Biochemist: The target is a protein adenylyltransferase from unclassified Candidatus Micrarchaeota, possibly a single domain: MKGRVGSLLKRIVSFLVANGACEVKLFGSYARGQQRKGSDVDLLVEFKGRKSLLEVVGLENRLAEKFGIKIELLSEEALSPYLRESVLKEAKVLL

The starting nanobody, numbered sequentially like the target, is: QVQLQESGGGLVQSGGSLRLSCAASRNIFKFLTLGWYRQAPGNQRELVASITDAGTTNYVDSVKGRFTISRDIAENTVYLQMNSLNPEDTAVYYCKGSLIKFGNNVEYWGKGTQVTVSS

Predicted complex (target, then binder):
């Protein structure tokens, strides 16, 4: 992903790394190049250590405030086996 | 934050039908297990119907054959079609979504919509 979206994603990844992320993958509309104004940025994230729900929600809120877009953080476990293969097939590695 | 909002409640005569809708504000909708719960005065909130992200449905015995849960992933909306309503179906109906998020069971609830079935 290049241009304005690519710069945005790099800044998001830098923020996540600073907060303990060790893997970041993009999926959804941004991964397919089909995003529109107001589209969520959908990320699969692995953290180096365990994150509480409060910490995850806090990170999502800080991302939304900092970047002005809706950002959803998920782990692969949130994907049922039924959907996991298709999501991972479209996913783009960002970290 | 995911927000769920119910609509379609109201007053209906016994034997009638209503269709409840619940819209989600975020596109993680397709990963949720979705459900409808109800609570009548003086009772605990009880499951009515659920649908998994794989599309598997479950119903409490008292509504089988009368109620149908369905979803429209493109519109981020889950529905409850309620047919052959009787006064015992009178309750506040709540939409619920749930998933596992970083090892945590996360539940999202709507504010509820009143369904009243008159005799």
């Amino acid at each position: 992903m290049k241009g304005r979206v690519g710069s945005l994603l790099k800044r998001i990844v830098s923020f996540l790394v600073a907060n303990g992320a060790c893997e970041v993958k993009l999926f959804g509309s941004y991964a397919r190049g089909q995003q529109r104004k107001g589209s969520d940025v959908d990320l699969l994230v692995e953290f180096k250590g365990r994150k509480s729900l409060l910490e995850v929600v806090g990170l999502e809120n800080r991302l939304a405030e900092k970047f002005g877009i809706k950002i959803e953080l998920l782990s692969e476990e949130a994907l049922s086996p039924y959907l996991r293969e298709s999501v991972l097939k479209e996913a783009k590695v960002l970290l | 934050q995911v927000q769920l909002q119910e609509s379609g409640g109201g007053l209906v005569q016994s034997g009638g039908s209503l269709r409840l809708s619940c819209a989600a504000s975020r596109n993680i909708f397709k990963f949720l297990t979705l459900g409808w719960y109800r609570q009548a005065p003086g009772n605990q909130r009880e499951l009515v119907a659920s649908i998994t992200d794989a599309g598997t449905t479950n119903y409490v015995d008292s509504v089988k054959g009368r109620f149908t849960i369905s979803r429209d992933i493109a519109e981020n909306t889950v529905y409850l079609q309620m047919n052959s309503l009787n006064p015992e179906d009178t309750a506040v109906y709540y939409c619920k979504g749930s998933l596992i998020k970083f090892g945590n069971n996360v539940e999202y609830w709507g504010k509820g919509t009143q369904v009243t079935v008159s005799s």

Structural biologist: All structures and binding effects here are computed predictions, not measurements.

Biochemist: In the first step, which way do binder changes Phe31 to Trp and Phe102 to Leu shift affinity?

Structural biologist: Sharply downward, by prediction, and the variant cannot be placed reliably. In the parent, our best design so far, Phe31 in CDR1 touches target Phe27, Leu74, Leu79 and Leu83. Phe102 in CDR3 nestles against target Val45, Phe47, Val56 and Leu73 through Ser75. Either swap could spoil a close hydrophobic fit.

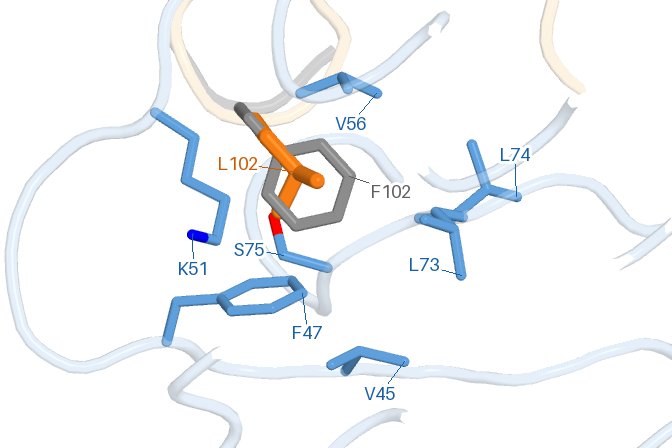
Binder Phe102 to Leu near target Val45, Phe47 and Val56, with the old side chain gray, the new orange and target residues blue. In every panel, a dashed line is a polar contact in that particular model; the text goes by what most predictions agree on, which may be fewer bonds.

Biochemist: With Leu99 to Trp and Phe102 to Asp, is the complex more or less stable?

Structural biologist: Far less stable, as modelled, with no dependable pose. Leu99 in CDR3 only grazes target Leu74 and Ala78. Burying aspartate in Phe102's greasy site would be costly, though tryptophan may contribute.

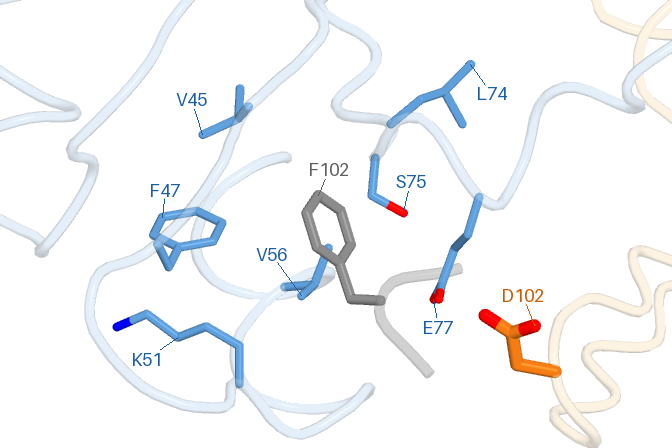
Phe102 to Asp, overlaid on the parent's pose, near target Val45, Phe47 and Val56.

Biochemist: How do you rate Asp53 to Ser with Ile100 to Tyr?

Structural biologist: Most likely neutral in the predictions, so the parent stays. Asp53 in CDR2 hydrogen-bonds to target Ser80 and touches Leu83, while serine just brushes Ser80. Tyrosine, like isoleucine, rests against target Glu77. Both positions seem to have some latitude.

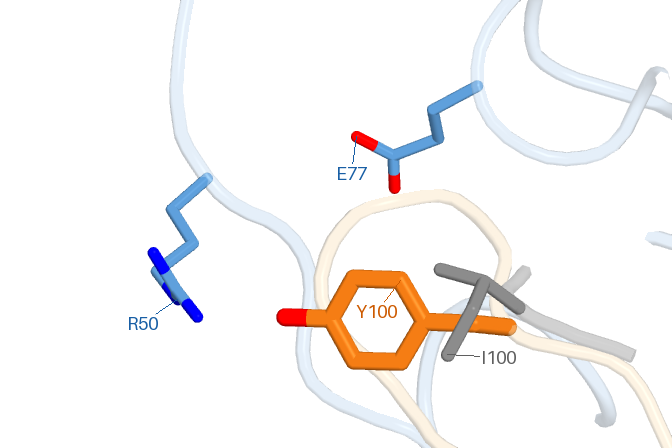
Ile100 to Tyr beside target Arg50 and Glu77.

Biochemist: Is binding better or worse after Arg26 to Lys and Gly103 to Arg?

Structural biologist: Neither; it is predicted to be similar, and the parent stands. Arg26 in CDR1 forms salt bridges with target Asp40 and Glu72, touches Lys70 and hydrogen-bonds to Ile71's backbone. Lysine keeps only the Glu72 bridge. Arg103 retains glycine's backbone bond to target Glu77 and leans on Arg50, despite their like charges.

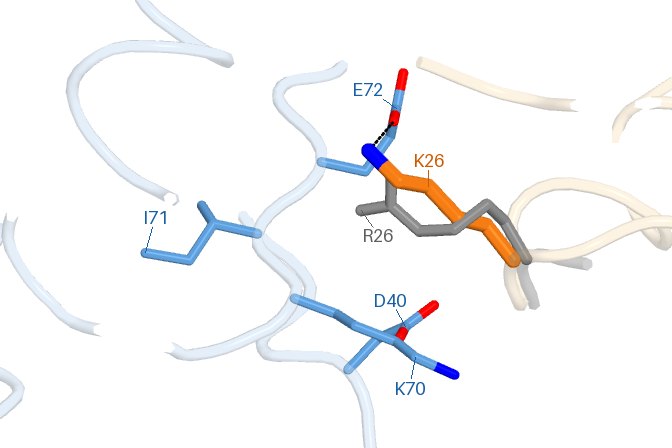
Arg26 to Lys near target Asp40, Lys70, Ile71 and Glu72.

Biochemist: Is Leu99 to Tyr with Gly103 to Ala an improvement or a regression?

Structural biologist: A predicted regression, with an uncertain pose. Leucine's light touch and glycine's backbone bond explain little. Position 103 has just accepted arginine, so I suspect the tyrosine, without proof.

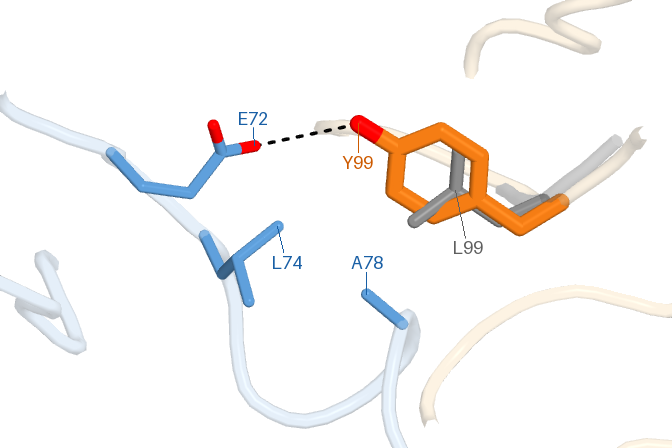
Leu99 to Tyr near target Glu72, Leu74 and Ala78.

Biochemist: Where does affinity go with Arg26 to His and Asp53 to Phe?

Structural biologist: Downward, the model suggests, and no clear binding mode emerges. Shorter, mostly neutral histidine is a poor substitute in arginine's salt bridges, and phenylalanine cannot make aspartate's bond to target Ser80.

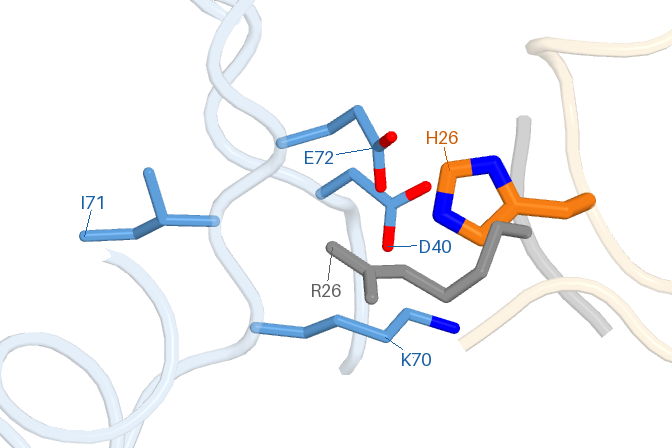
Arg26 to His near target Asp40 and Glu72.

Biochemist: What does Arg26 to Tyr alone do to the complex's stability?

Structural biologist: It is expected to fall. The salt bridges and backbone bond vanish, and tyrosine merely skims target Asp40. This acidic patch appears to want a positive charge.

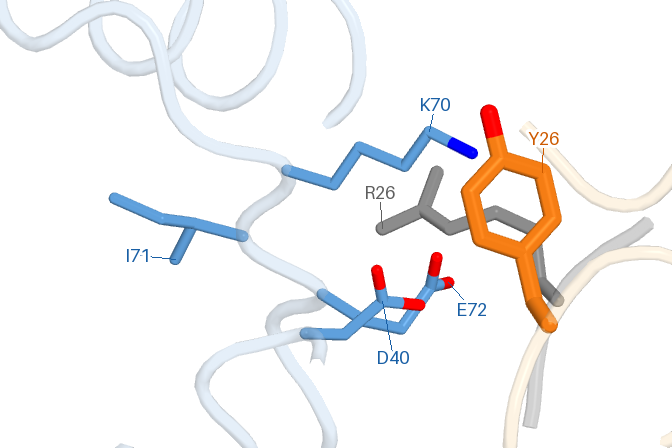
Arg26 to Tyr near target Asp40, Ile71 and Glu72.

Biochemist: How would you rate Leu99 to Arg?

Structural biologist: Very harmful to predicted binding, leaving no trustworthy pose. Leucine's faint contacts don't explain that. Perhaps it supports the CDR3 loop, or a charge sits badly beside target Leu74.

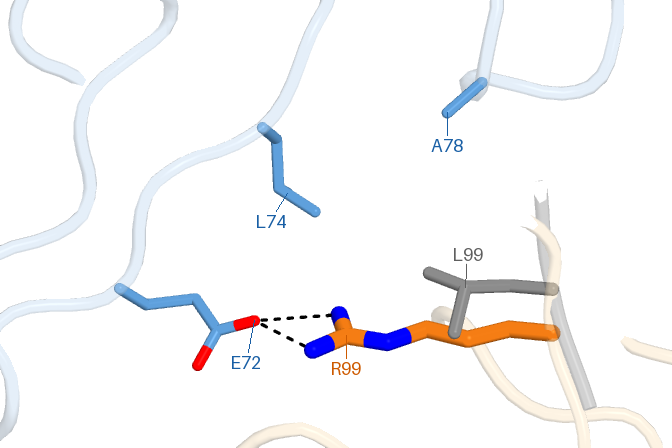
Leu99 to Arg near target Glu72, Leu74 and Ala78.

Biochemist: Would the nanobody bind more or less tightly after Ile100 to Val?

Structural biologist: More tightly, by prediction, and this becomes the parent. Isoleucine presses on target Glu77, whereas the smaller valine lightly touches Ser75, Glu77 and Ala78. Binder Arg26 also gains packing against Asp40. The contacts offer no clear cause, though less bulk may let the loop settle.

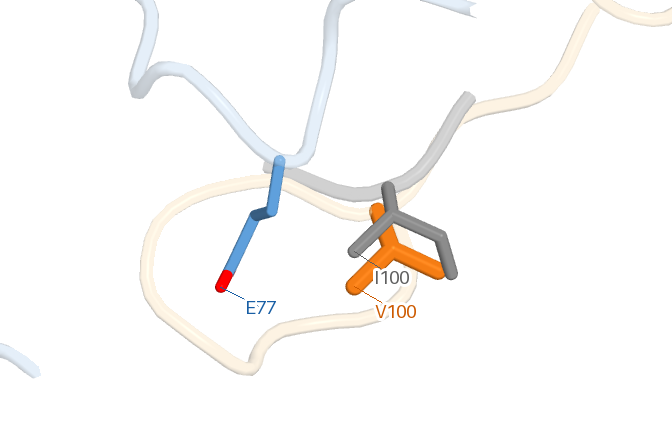
Ile100 to Val beside target Glu77.

Biochemist: Against that parent, is Phe102 to Trp an improvement or a regression?

Structural biologist: A large computed regression, without a convincing pose. Phenylalanine fills its hydrophobic site while its backbone bonds to target Ser75 and Glu77. Tryptophan is also aromatic, but probably too big.

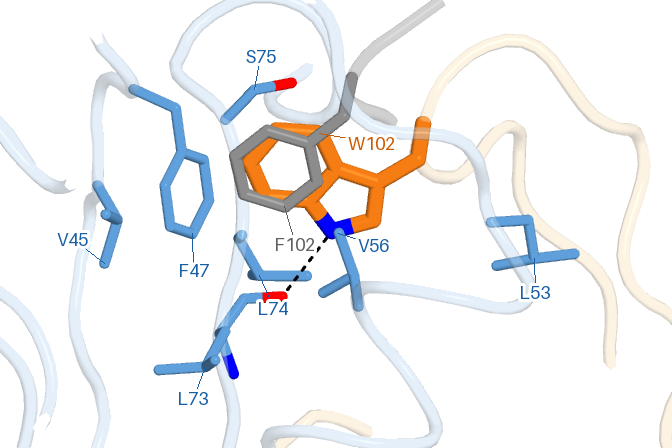
Phe102 to Trp among target Val45, Phe47, Val56 and Leu73.

Biochemist: Which way does affinity move with Asp53 to Tyr and Gly103 to Thr?

Structural biologist: Steeply down in the prediction, with the placement unresolved. The parent bonds to target Ser80 through Asp53, and to Arg50 and Glu77 through Gly103's backbone. A bulky ring or a branched threonine could disturb these.

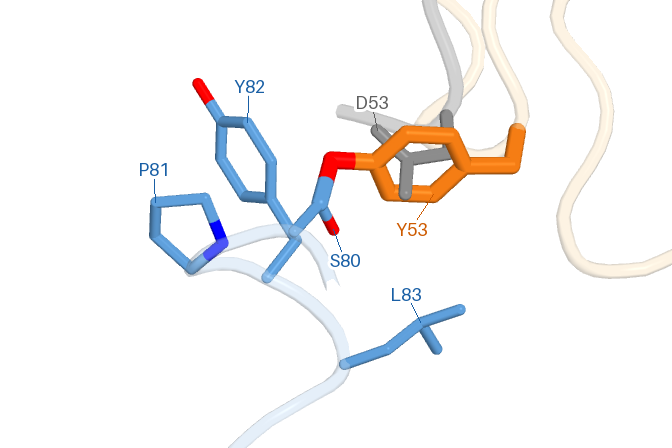
Asp53 to Tyr near target Ser80, Tyr82 and Leu83.

Biochemist: Is the complex more or less stable with Phe31 to Met and Leu99 to Ser?

Structural biologist: Much less stable, computationally. Phe31's hydrophobic contacts, now including target Val87, give way to a methionine with no lasting hold. Leu99 rests on target Ala78, which serine hardly reaches. Binder Arg26 and Asn27 also lose backbone bonds, suggesting CDR1 loosens.

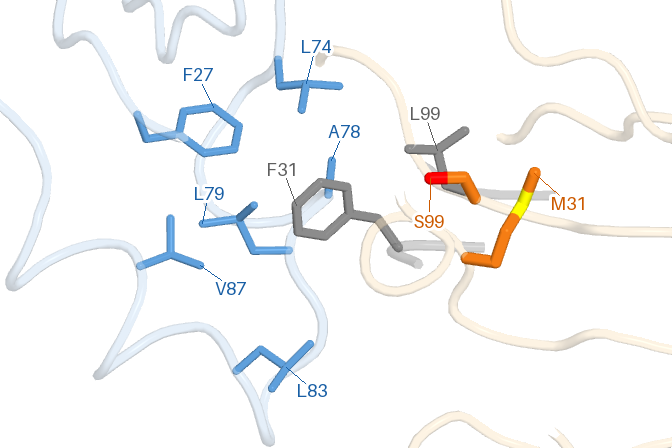
Phe31 to Met and Leu99 to Ser near target Phe27, Leu74, Ala78 and Leu83.

Biochemist: Your rating for Ile28 to Tyr with Phe102 to Met?

Structural biologist: Strongly harmful, the predictions say. At 28, in CDR1, tyrosine keeps isoleucine's contact with target Glu72 but loses Leu74. Methionine touches the same residues as Phe102, yet the backbone bonds to Ser75 and Glu77 disappear. Reaching the same neighbors may not mean fitting as well.

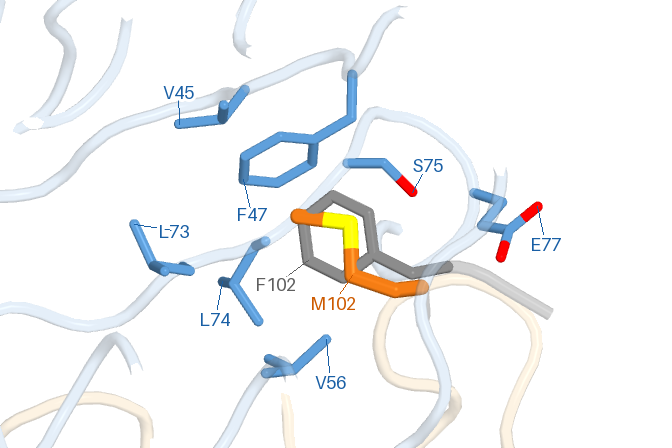
Phe102 to Met among target Val45, Phe47, Val56 and Leu73.

Biochemist: Better or worse after Phe102 to Leu and Tyr108 to Arg?

Structural biologist: Far worse predicted binding, and no settled pose. Leucine lacks Phe102's broad ring, and the other change replaces a CDR3 tyrosine that hydrogen-bonds to target Glu72. Their shares cannot be separated.

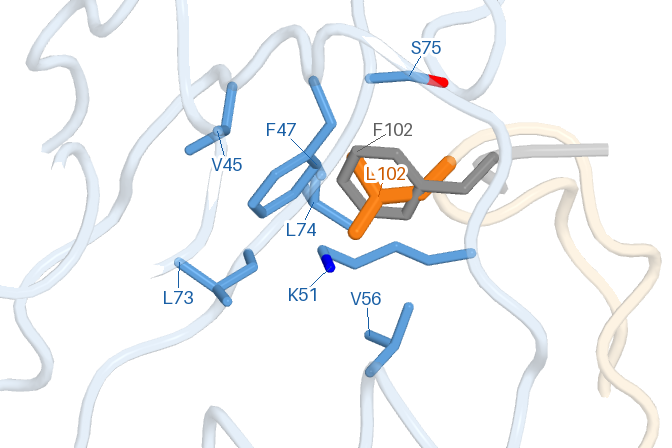
Phe102 to Leu near target Val45, Phe47 and Val56.

Biochemist: Do Arg26 to Gln and Val100 to Tyr improve on the parent or regress?

Structural biologist: They regress, as modelled. Neutral glutamine gives up the salt bridge to target Asp40 and the bond to Ile71, leaving glancing contacts. Tyrosine lies against Glu77. Losing the charge fits the earlier pattern, but losing valine may matter too.

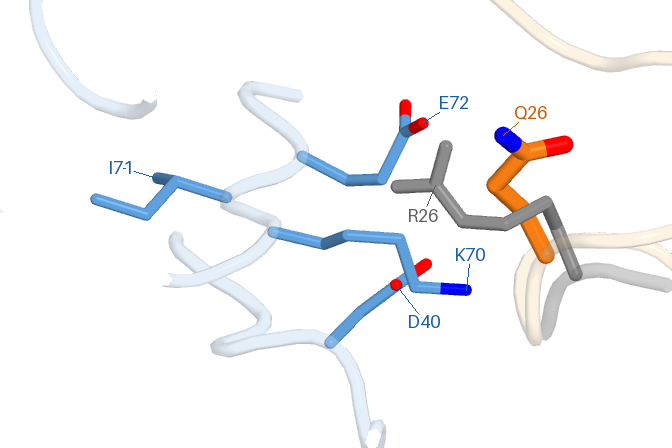
Arg26 to Gln near target Asp40, Lys70 and Glu72.

Biochemist: In which direction does Phe31 to Ser push affinity?

Structural biologist: Downward, by prediction. Small, polar serine only brushes target Ala78, Leu79, Ser80 and Leu83, apparently leaving the hydrophobic patch unfilled. Binder Arg26 gains a bridge to Asp42 but loses Lys70 and Ile71.

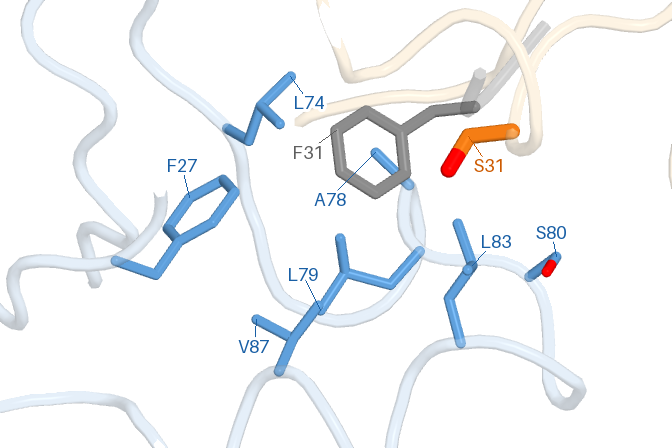
Phe31 to Ser near target Phe27, Leu79, Leu83 and Val87.

Biochemist: More or less stable with Ala54 to Ser and Asn104 to Asp?

Structural biologist: Less stable, in the model. Serine in CDR2 touches target Tyr82 more fully than alanine. Asp104 in CDR3 keeps asparagine's hold on target Leu53 but loses Ser52 and the bond to Lys51's backbone, possibly because aspartate's side chain cannot donate hydrogen bonds.

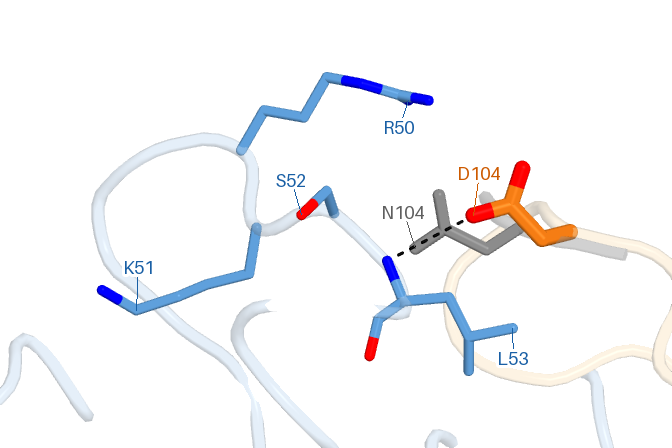
Asn104 to Asp near target Lys51, Ser52 and Leu53.

Biochemist: How do you rate Asn27 to Ser with Gly103 to Asn?

Structural biologist: Most likely beneficial, by prediction, and both are carried forward. Serine in CDR1 preserves asparagine's contacts with target Asp40 and Asp42 and adds a side-chain hydrogen bond to Asp40. Asn103 keeps the backbone bonds to Arg50 and Glu77, while binder Arg26 loses its Ile71 bond. The hydroxyl plausibly helps, but neither change appears alone.

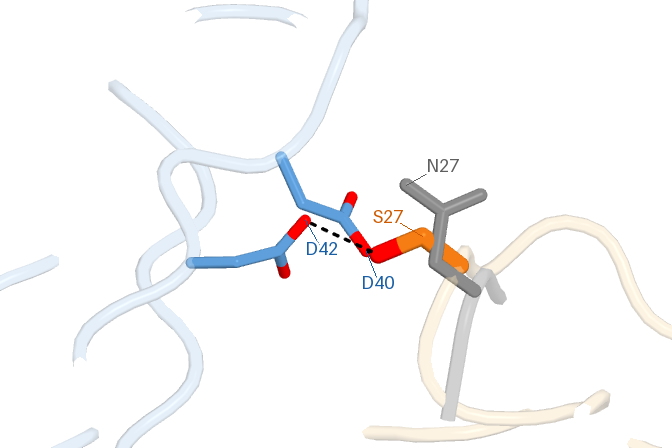
Asn27 to Ser beside target Asp40 and Asp42.

Biochemist: Is binding better or worse after Ser27 to Arg?

Structural biologist: It is predicted to be worse. Only the backbone bond to target Asp40 survives at this position, although binder Arg26 regains Ile71. Even beside aspartates, a short hydrogen-bond donor seems to fit better than a long cation.

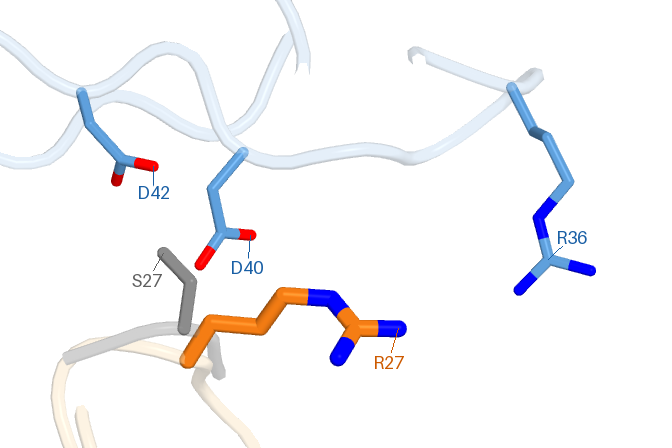
Ser27 to Arg near target Arg36, Asp40 and Asp42.

Biochemist: Which design is best overall?

Structural biologist: The one carrying Asn27 to Ser, Ile100 to Val and Gly103 to Asn, predicted to be far better than the start, with a confidently modelled interface: QVQLQESGGGLVQSGGSLRLSCAASRSIFKFLTLGWYRQAPGNQRELVASITDAGTTNYVDSVKGRFTISRDIAENTVYLQMNSLNPEDTAVYYCKGSLVKFNNNVEYWGKGTQVTVSS

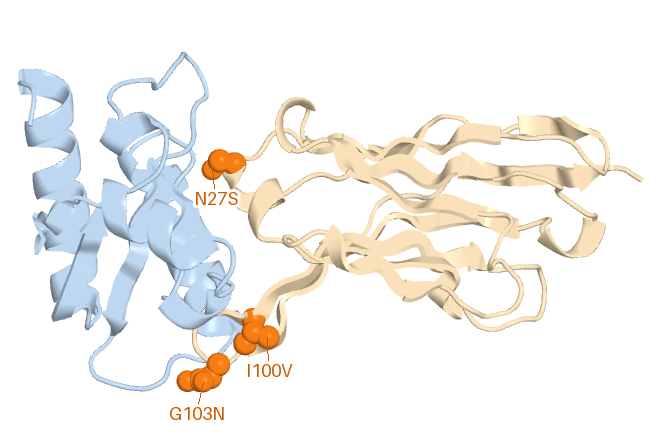
The final complex, target pale blue and binder pale orange, with side chains that differ from the start as orange spheres.

Biochemist: So what does this target want from a binder?

Structural biologist: The predictions favor phenylalanine at both hydrophobic sites: binder 102 against target Val45, Phe47 and Val56, and binder 31 against Phe27, Leu74, Leu79, Leu83 and Val87. Around the target's acids, they favor a positive residue at 26 and serine at 27, with the unvaried Lys101 bridging Glu60 and Glu72. Valine suits 100, and Ile28, Leu99, Asn103 and Asn104 are worth keeping.

They disfavor resizing either phenylalanine, removing the charge at 26, and arginine at 27 or 99. Aromatics at 53 or 99 and aspartate at 104 also look risky, though that evidence comes only from paired changes.